# Nanobody design against the gamma subunit of dissimilatory sulfite reductase

The target is the gamma subunit of a bacterial dissimilatory sulfite reductase, and the binder is a 125-residue nanobody.

Target sequence: MAQLEVEGKVFEVDGDGFLTDPAVWNDDVAKLFAKYDGIEDLSEKHWAVVRIIRKNFEEKGNAPMIRTICQETGLKLREIYELFPLGPARGACRVAGLPKPDGCV

Starting design: QVQLVESGGGLVQTGGSLRLSCAASGRIDSRYLMGWFRQAPGKEREFVSSILWNIDFRFYANSVKGRFTISRDNAKNTVYLQMNSLKAEDTAVYYCAAAYKEIWSFPPESEYKYWGQGTQVTVSS

In silico complex, binder last:
């Protein structure tokens, strides 16, 4: 367990940098976590991916399948990796404030 | 290639302060995570703190949060660890380390490719 300090704010994260309490997540938290991955600004496409991940987590308790993300956004897998260079799990799910996924997305 | 040299260790009483420095020579850029680890006698090396070189994302192990502060001086290619309110359990050899974070958001210790020789910190009562 570790603490992340950025812009005067403190977040509890696990050893892989995932937020440990999903309830503290909001749009500003997403922007900070994205910035750590080199994503300076979250575009409408970034938000579409993040919102689908967040909705699936809130409804089902896990990350969605990558196929679901692609189908609902209209984005191809290559485009997901262009938006989130670290991929859907370590990139998009982390930015969406999910705890570390139990499996692969 | 990066070379790291620690300094600033020493003997200090409980409640005291020390400032460690880690001077980097060679090429350090925005893709490096610079960190401090420590190893007490008979114990495994443990994470203390890290900072992303290009932005002020600072990470602290829970055991040092509120007492230690990591910072950097880009002009001097140097990372600092300000250690306040020192306790006996802070006695250890402190290592500066660097990881290239291309693949990992938080690289494990095994991904830290560059290590200094260590500087001893001893906290006595």

All structures and binding effects here are computed, not measured. Numbering runs sequentially along each chain, not by an antibody scheme, and residues belong to the binder unless marked as the target's.

In the starting design, R58 in CDR2 and Y60 in the framework pair backbone to backbone with target strand residues E5 and Q3. L52, F57 and F59 in CDR2 gather around target Y36, which sits on a helix. K101, S105 and F106 in CDR3 also meet that tyrosine, while W104 rests against target R90.

## Around target Y36

The first candidate is L52M+R58S+K101E. L52 and K101 lie against target Y36, K101 also hydrogen bonds to its backbone, and R58 pairs with target E5. The model says these changes greatly weaken the interface, and it finds no reliable pose. Glutamate cannot donate lysine's hydrogen bond and would sit near target D37, but the three effects cannot be separated.

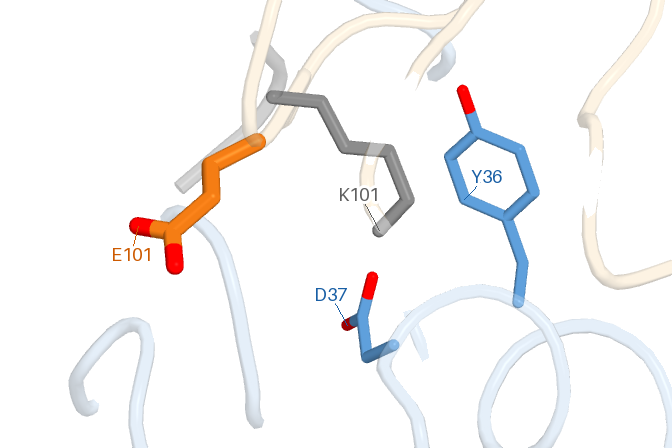
K101E laid onto the earlier pose beside target Y36 and D37, with the old side chain gray, the new one orange and target residues blue. In every panel, a dashed line is a polar contact in that particular model; the text follows the consensus of the predictions, so the two can differ.

L52W enlarges the leucine that touches target Y36. It is predicted to make the nanobody a looser binder than the starting design. The tryptophan keeps that contact and adds a hydrogen bond to the tyrosine, while F106 loses target G17. The extra bulk may fit poorly here.

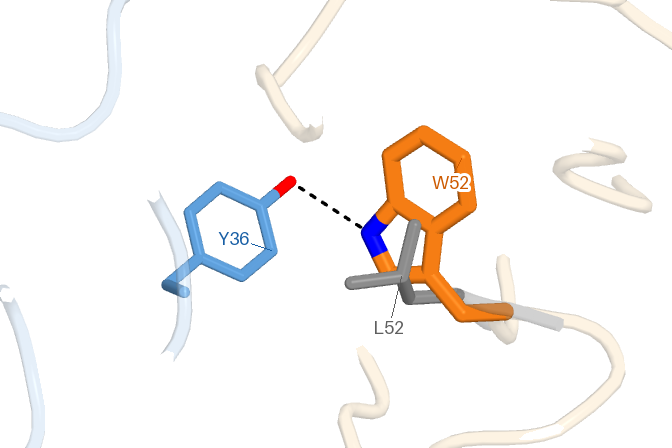
L52W beside target Y36.

K101N replaces the lysine that lies along target Y36 and bonds to its backbone. After this change, the binder is predicted to bind more loosely. Asparagine only grazes the tyrosine, probably because it is too short to supply either the packing or the bond.

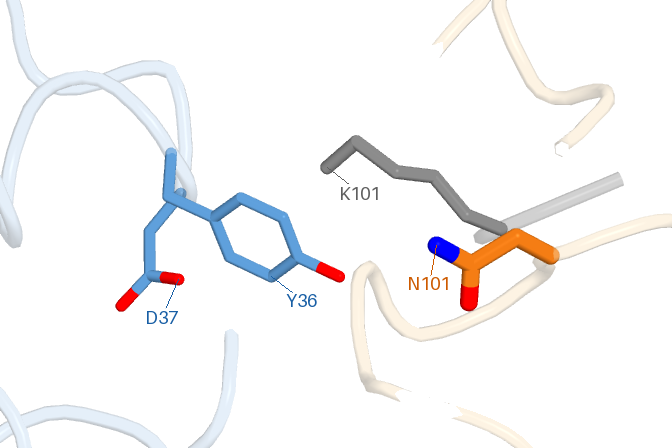
K101N with target Y36 and D37.

F59D removes a ring that contacts target L4 and Y36. Compared with the starting design, its predicted binding is far worse. No dependable pose emerges, plausibly because a small charged group cannot cover this hydrophobic patch.

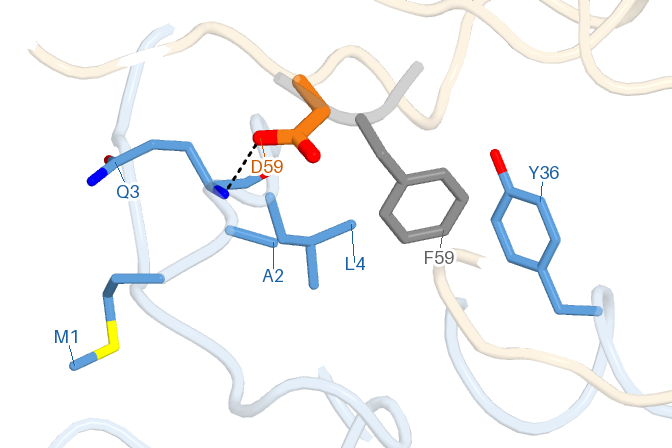
F59D near target Q3, L4 and Y36.

## The CDR loops and the rim of the site

E102D shortens a CDR3 glutamate that just brushes target L86. Given this change, the binder is expected to bind no differently, so it is not kept. Aspartate is equally peripheral, and F106 loses target G17 at no evident cost.

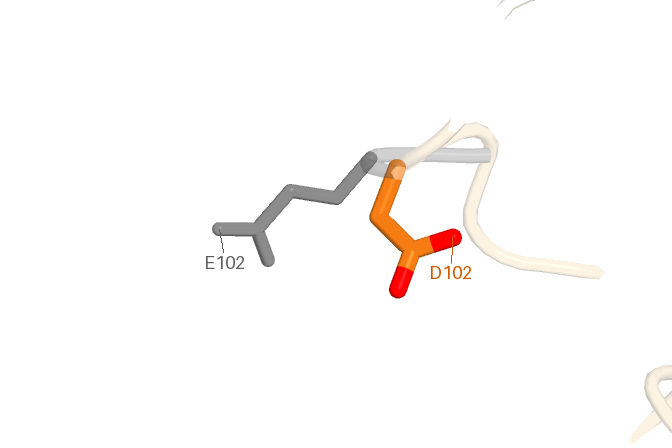
E102D, with no target residue close enough to draw.

L52I+F57L+I103F alters the leucine on target Y36, the phenylalanine among target L4, V6, L32 and Y36, and an isoleucine grazing target L86. Due to these changes, the predicted interaction is severely undermined, with no reliable pose. Losing the well-surrounded F57 ring is a plausible cause, though this candidate does not isolate it.

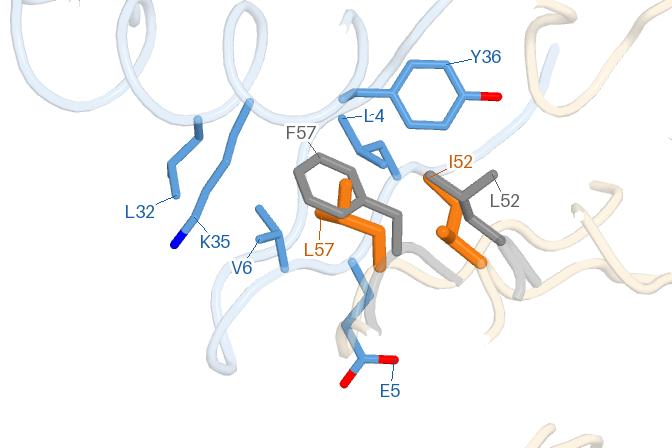
F57L and L52I among target L4, V6, L32 and Y36.

D56E+F57M+R58L covers a stretch of CDR2: D56 skims target E5 and V6, F57 fills its hydrophobic patch, and R58 pairs with target E5. The model says the interface is about as strong as before, and the changes are not kept. M57 touches target L4 and Y36, while L58 retains the backbone bond and leans on target E5. L52, F59 and S105 lose contacts with target Y36, but W104 gains target L4, G17 and F33, so gains may offset losses.

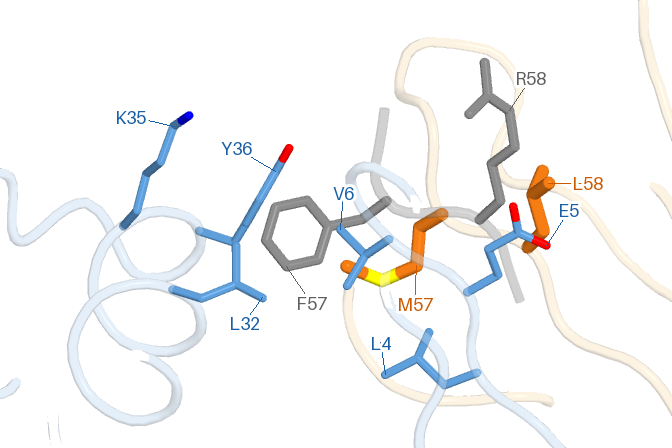
F57M and R58L with target L4, E5, V6, L32 and Y36.

L33I changes a CDR1 leucine at the fringe of target Y36. It is predicted to make the binder neither tighter nor looser, and is set aside. Isoleucine stays marginal, and elsewhere S105 gains target R94 as F106 loses target G17.

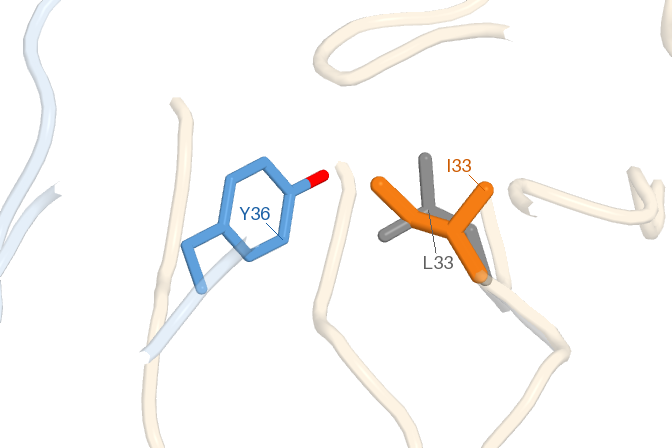
L33I near target Y36.

I55L reshapes a CDR2 side chain that hardly reaches target K35. After this change, the binder is predicted to bind tighter, and it becomes the best design so far. Leucine now packs against target K35, perhaps because branching farther from the backbone suits the lysine's hydrocarbon stem. The accompanying shifts at S105 and F106 also appeared with L33I, so they probably do not explain the gain.

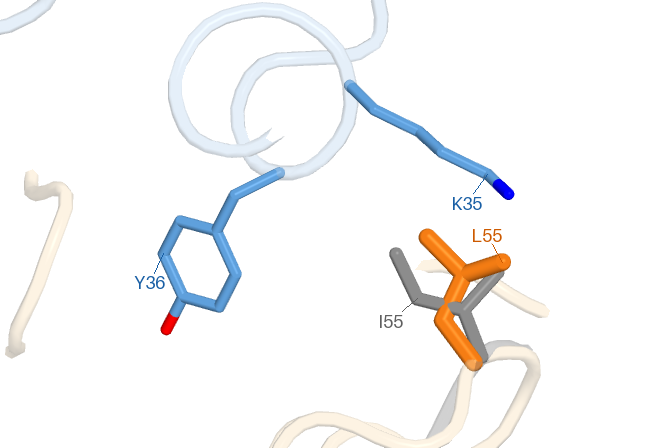
I55L with target K35 and Y36.

## The target's N-terminal strands and neighboring helices

On the I55L design, F59R+E102T+F106L replaces the ring touching target L4, V13 and Y36, the glutamate near target L86, and the ring on target G15 and D16. Against the best design so far, its binding is predicted to be far worse. The pose shifts: R59 makes only glancing contacts, T102 makes no steady ones, and L106 forms a backbone bond with target G15. L55 leaves target K35, and K101 loses its hydrogen bond. As with F59D, a charge at 59 may be responsible, though the other changes could contribute.

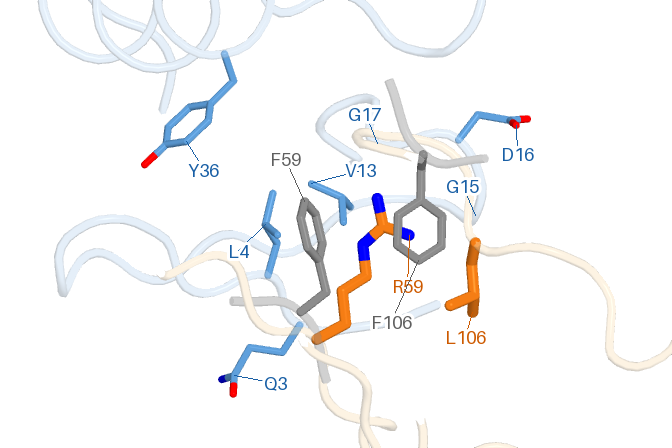
F59R and F106L with target L4, V13, G15, D16 and Y36.

Next is F57V+R58K+S105G. F57 occupies its hydrophobic patch, R58 pairs with target E5, and S105 now hydrogen bonds to target Y36, D37 and R94. Given these changes, the binder is expected to bind much worse, and no trustworthy pose is found. Both a ring and a hydroxyl are gone, leaving the cause open.

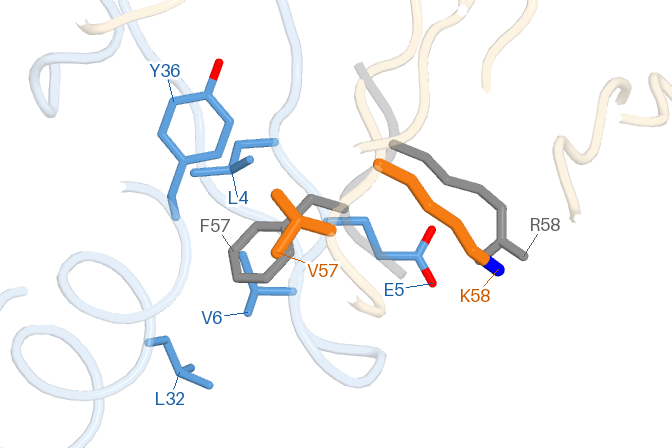
F57V and R58K with target L4, E5, V6, L32 and Y36.

R58K alone swaps the basic residue paired with target E5. The predicted interaction is undisturbed, and arginine stays. Lysine makes the same backbone bond, as leucine did, suggesting that the main chain does the work here.

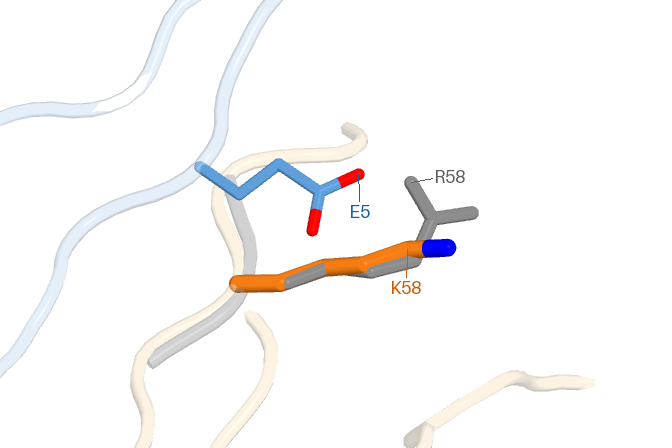
R58K beside target E5.

S105L replaces the serine bonded to target Y36, D37 and R94. The model says it weakens the interface. Leucine keeps the backbone bond to target Y36 and packs against target G17, F33, Y36 and R94, but the bonds to target D37 and R94 disappear. F106 also trades target D16 for A2. A bulky nonpolar group may suit these charged surroundings poorly, despite touching more of them.

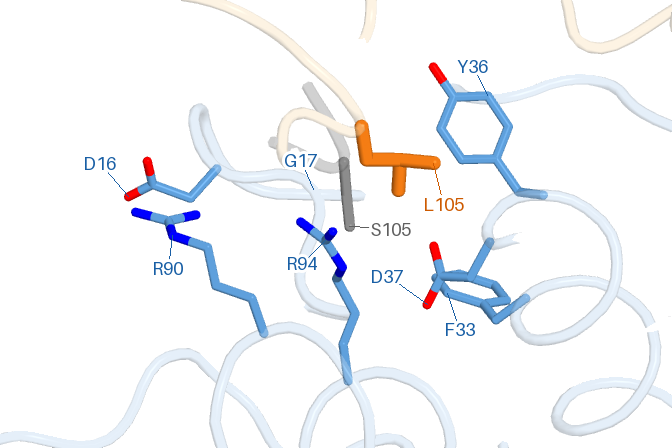
S105L among target G17, F33, Y36, D37 and R94.

F57V alone shrinks the side chain set among target L4, V6, L32 and Y36. It is predicted to make the nanobody a far looser binder, with no reliable pose. Valine is presumably too short to span the patch, and this change could by itself account for the result of F57V+R58K+S105G.

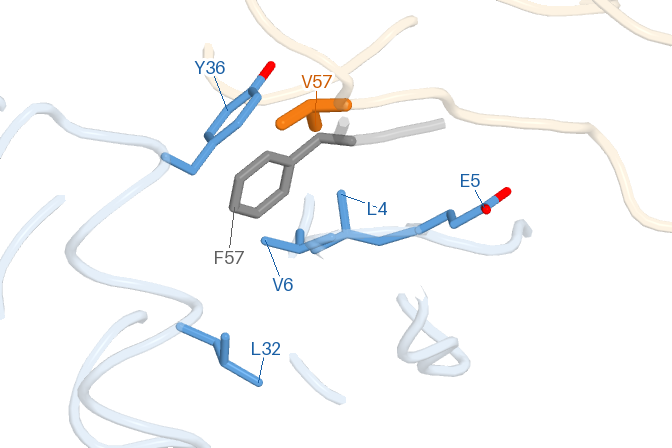
F57V among target L4, V6, L32 and Y36.

## CDR2 and the tip of CDR3

L52P+I103G+W104P changes the leucine on target Y36, an isoleucine skimming target L86 and R90, and the tryptophan on target R90. After these changes, the binder is predicted to bind tighter, and all three join I55L in the best design so far. P52 and P104 retain their predecessors' partners, and G103 makes only faint contacts. L55 gains target Y36 and F106 gains target A2, while S105 lets go of target D37 and R94, so those bonds appear dispensable. Proline and glycine may favor better-fitting loop shapes, but no single change can take the credit.

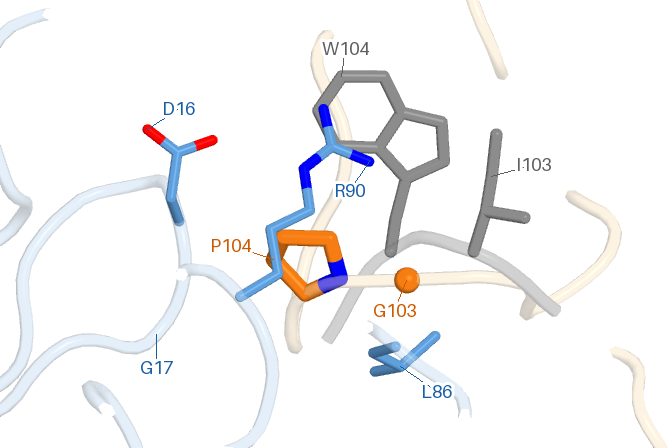
W104P and I103G with target D16, G17, L86 and R90.

D56N removes a charge that lies just at the edge of target E5 and V6. Compared with the best design so far, its predicted binding is equivalent, and it is not kept. Asparagine remains just as peripheral, which probably explains why the charge matters little.

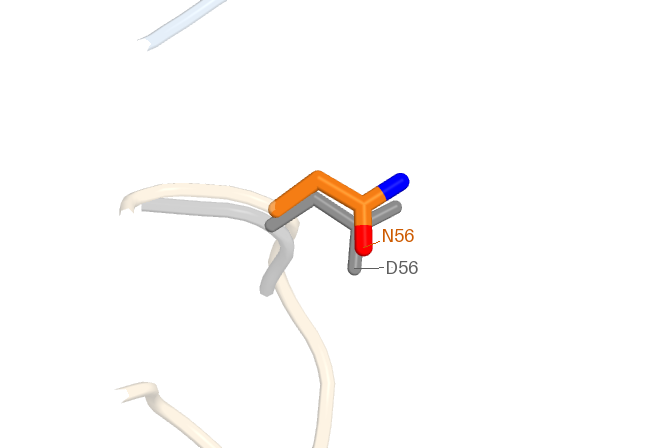
D56N, with no target residue close enough to draw.

P104R replaces the new proline resting on target R90. Given this change, the binder is expected to bind better, making it the best design so far. R104 lies against target D16 and forms a backbone hydrogen bond with target Y36. E102 gains a salt bridge to target R90, and S105 bonds to the backbone of target D14 and G15. This polar network probably outweighs the cost of placing R104 near the like charge of target R90.

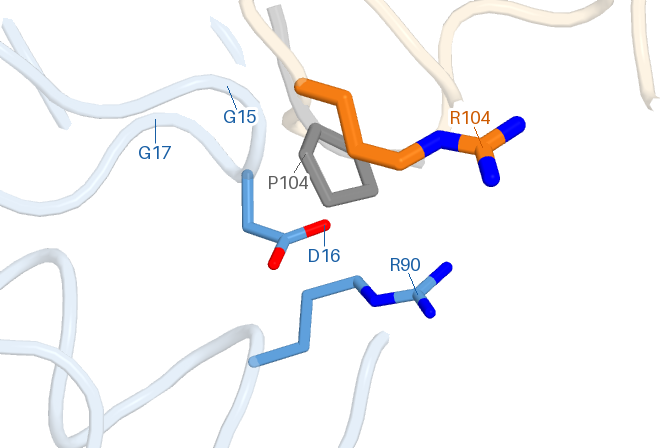
P104R with target G15, D16, G17 and R90.

E102D+G103I+P107D alters the glutamate now bridged to target R90, the glycine lightly touching target residues including D16, Y36 and R94, and a proline near target G15. Due to these changes, the predicted interaction is undermined, and they are dropped. D107 packs against target G15, but D102 loses the salt bridge and I103 finds no steady partner. R104 loses target D16 and Y36, and S105 its bond to target D14. E102D was neutral before the bridge existed and may now be too short, though replacing glycine or proline could also distort the loop.

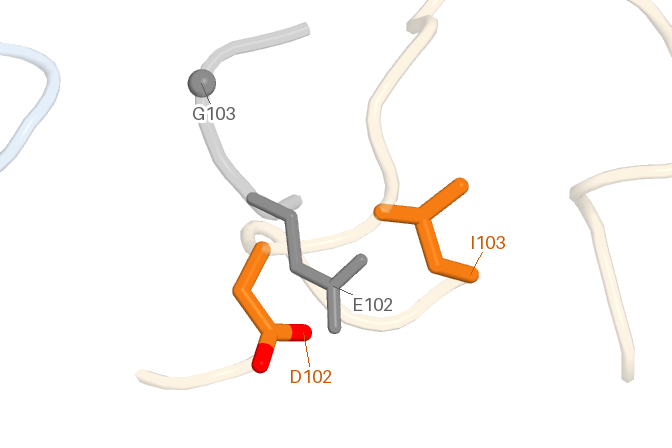
G103I and E102D, with the old binder laid onto the new pose and no target residue close enough to draw.

## What the target wants from a binder

The best design overall is L52P+I55L+I103G+W104R relative to the start. It is predicted to bind far better, with a confidently modelled interface.

Final design: QVQLVESGGGLVQTGGSLRLSCAASGRIDSRYLMGWFRQAPGKEREFVSSIPWNLDFRFYANSVKGRFTISRDNAKNTVYLQMNSLKAEDTAVYYCAAAYKEGRSFPPESEYKYWGQGTQVTVSS

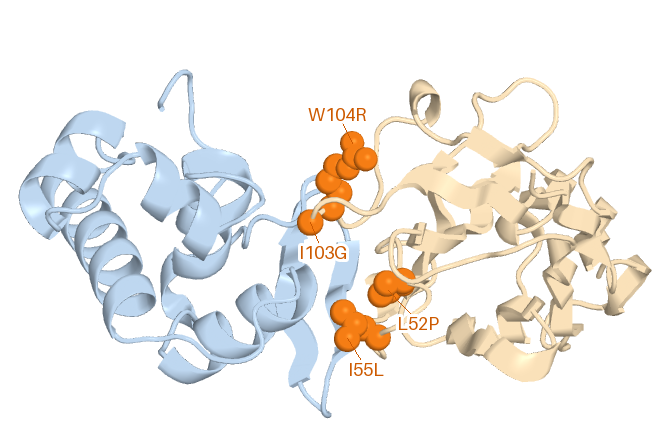
The final complex, with the target pale blue, the binder pale orange and side chains that differ from the start shown as orange spheres.

The predictions favor a hydrophobic core around target Y36 and L4, carried by phenylalanines at 57 and 59. Methionine at 57 is tolerated in one combination. Leucine at 55 adds packing on target K35, and the long lysine at 101 reaches the backbone of target Y36. Positions 58 and 60 supply backbone pairing with the target's strand, with some side-chain freedom at 58.

In CDR3, the predictions favor arginine at 104 against target D16, alongside a glutamate at 102 that reaches target R90. A small polar serine at 105 and phenylalanine at 106 meet the target loop around G15. Proline at 52 and glycine at 103 are supported only as part of a combination, while conservative changes at 33 and 56 make little difference.

The predictions disfavor valine at 57, charge at 59, a short side chain at 101, tryptophan at 52 and leucine at 105. The last two each add contacts, yet are predicted to bind more weakly.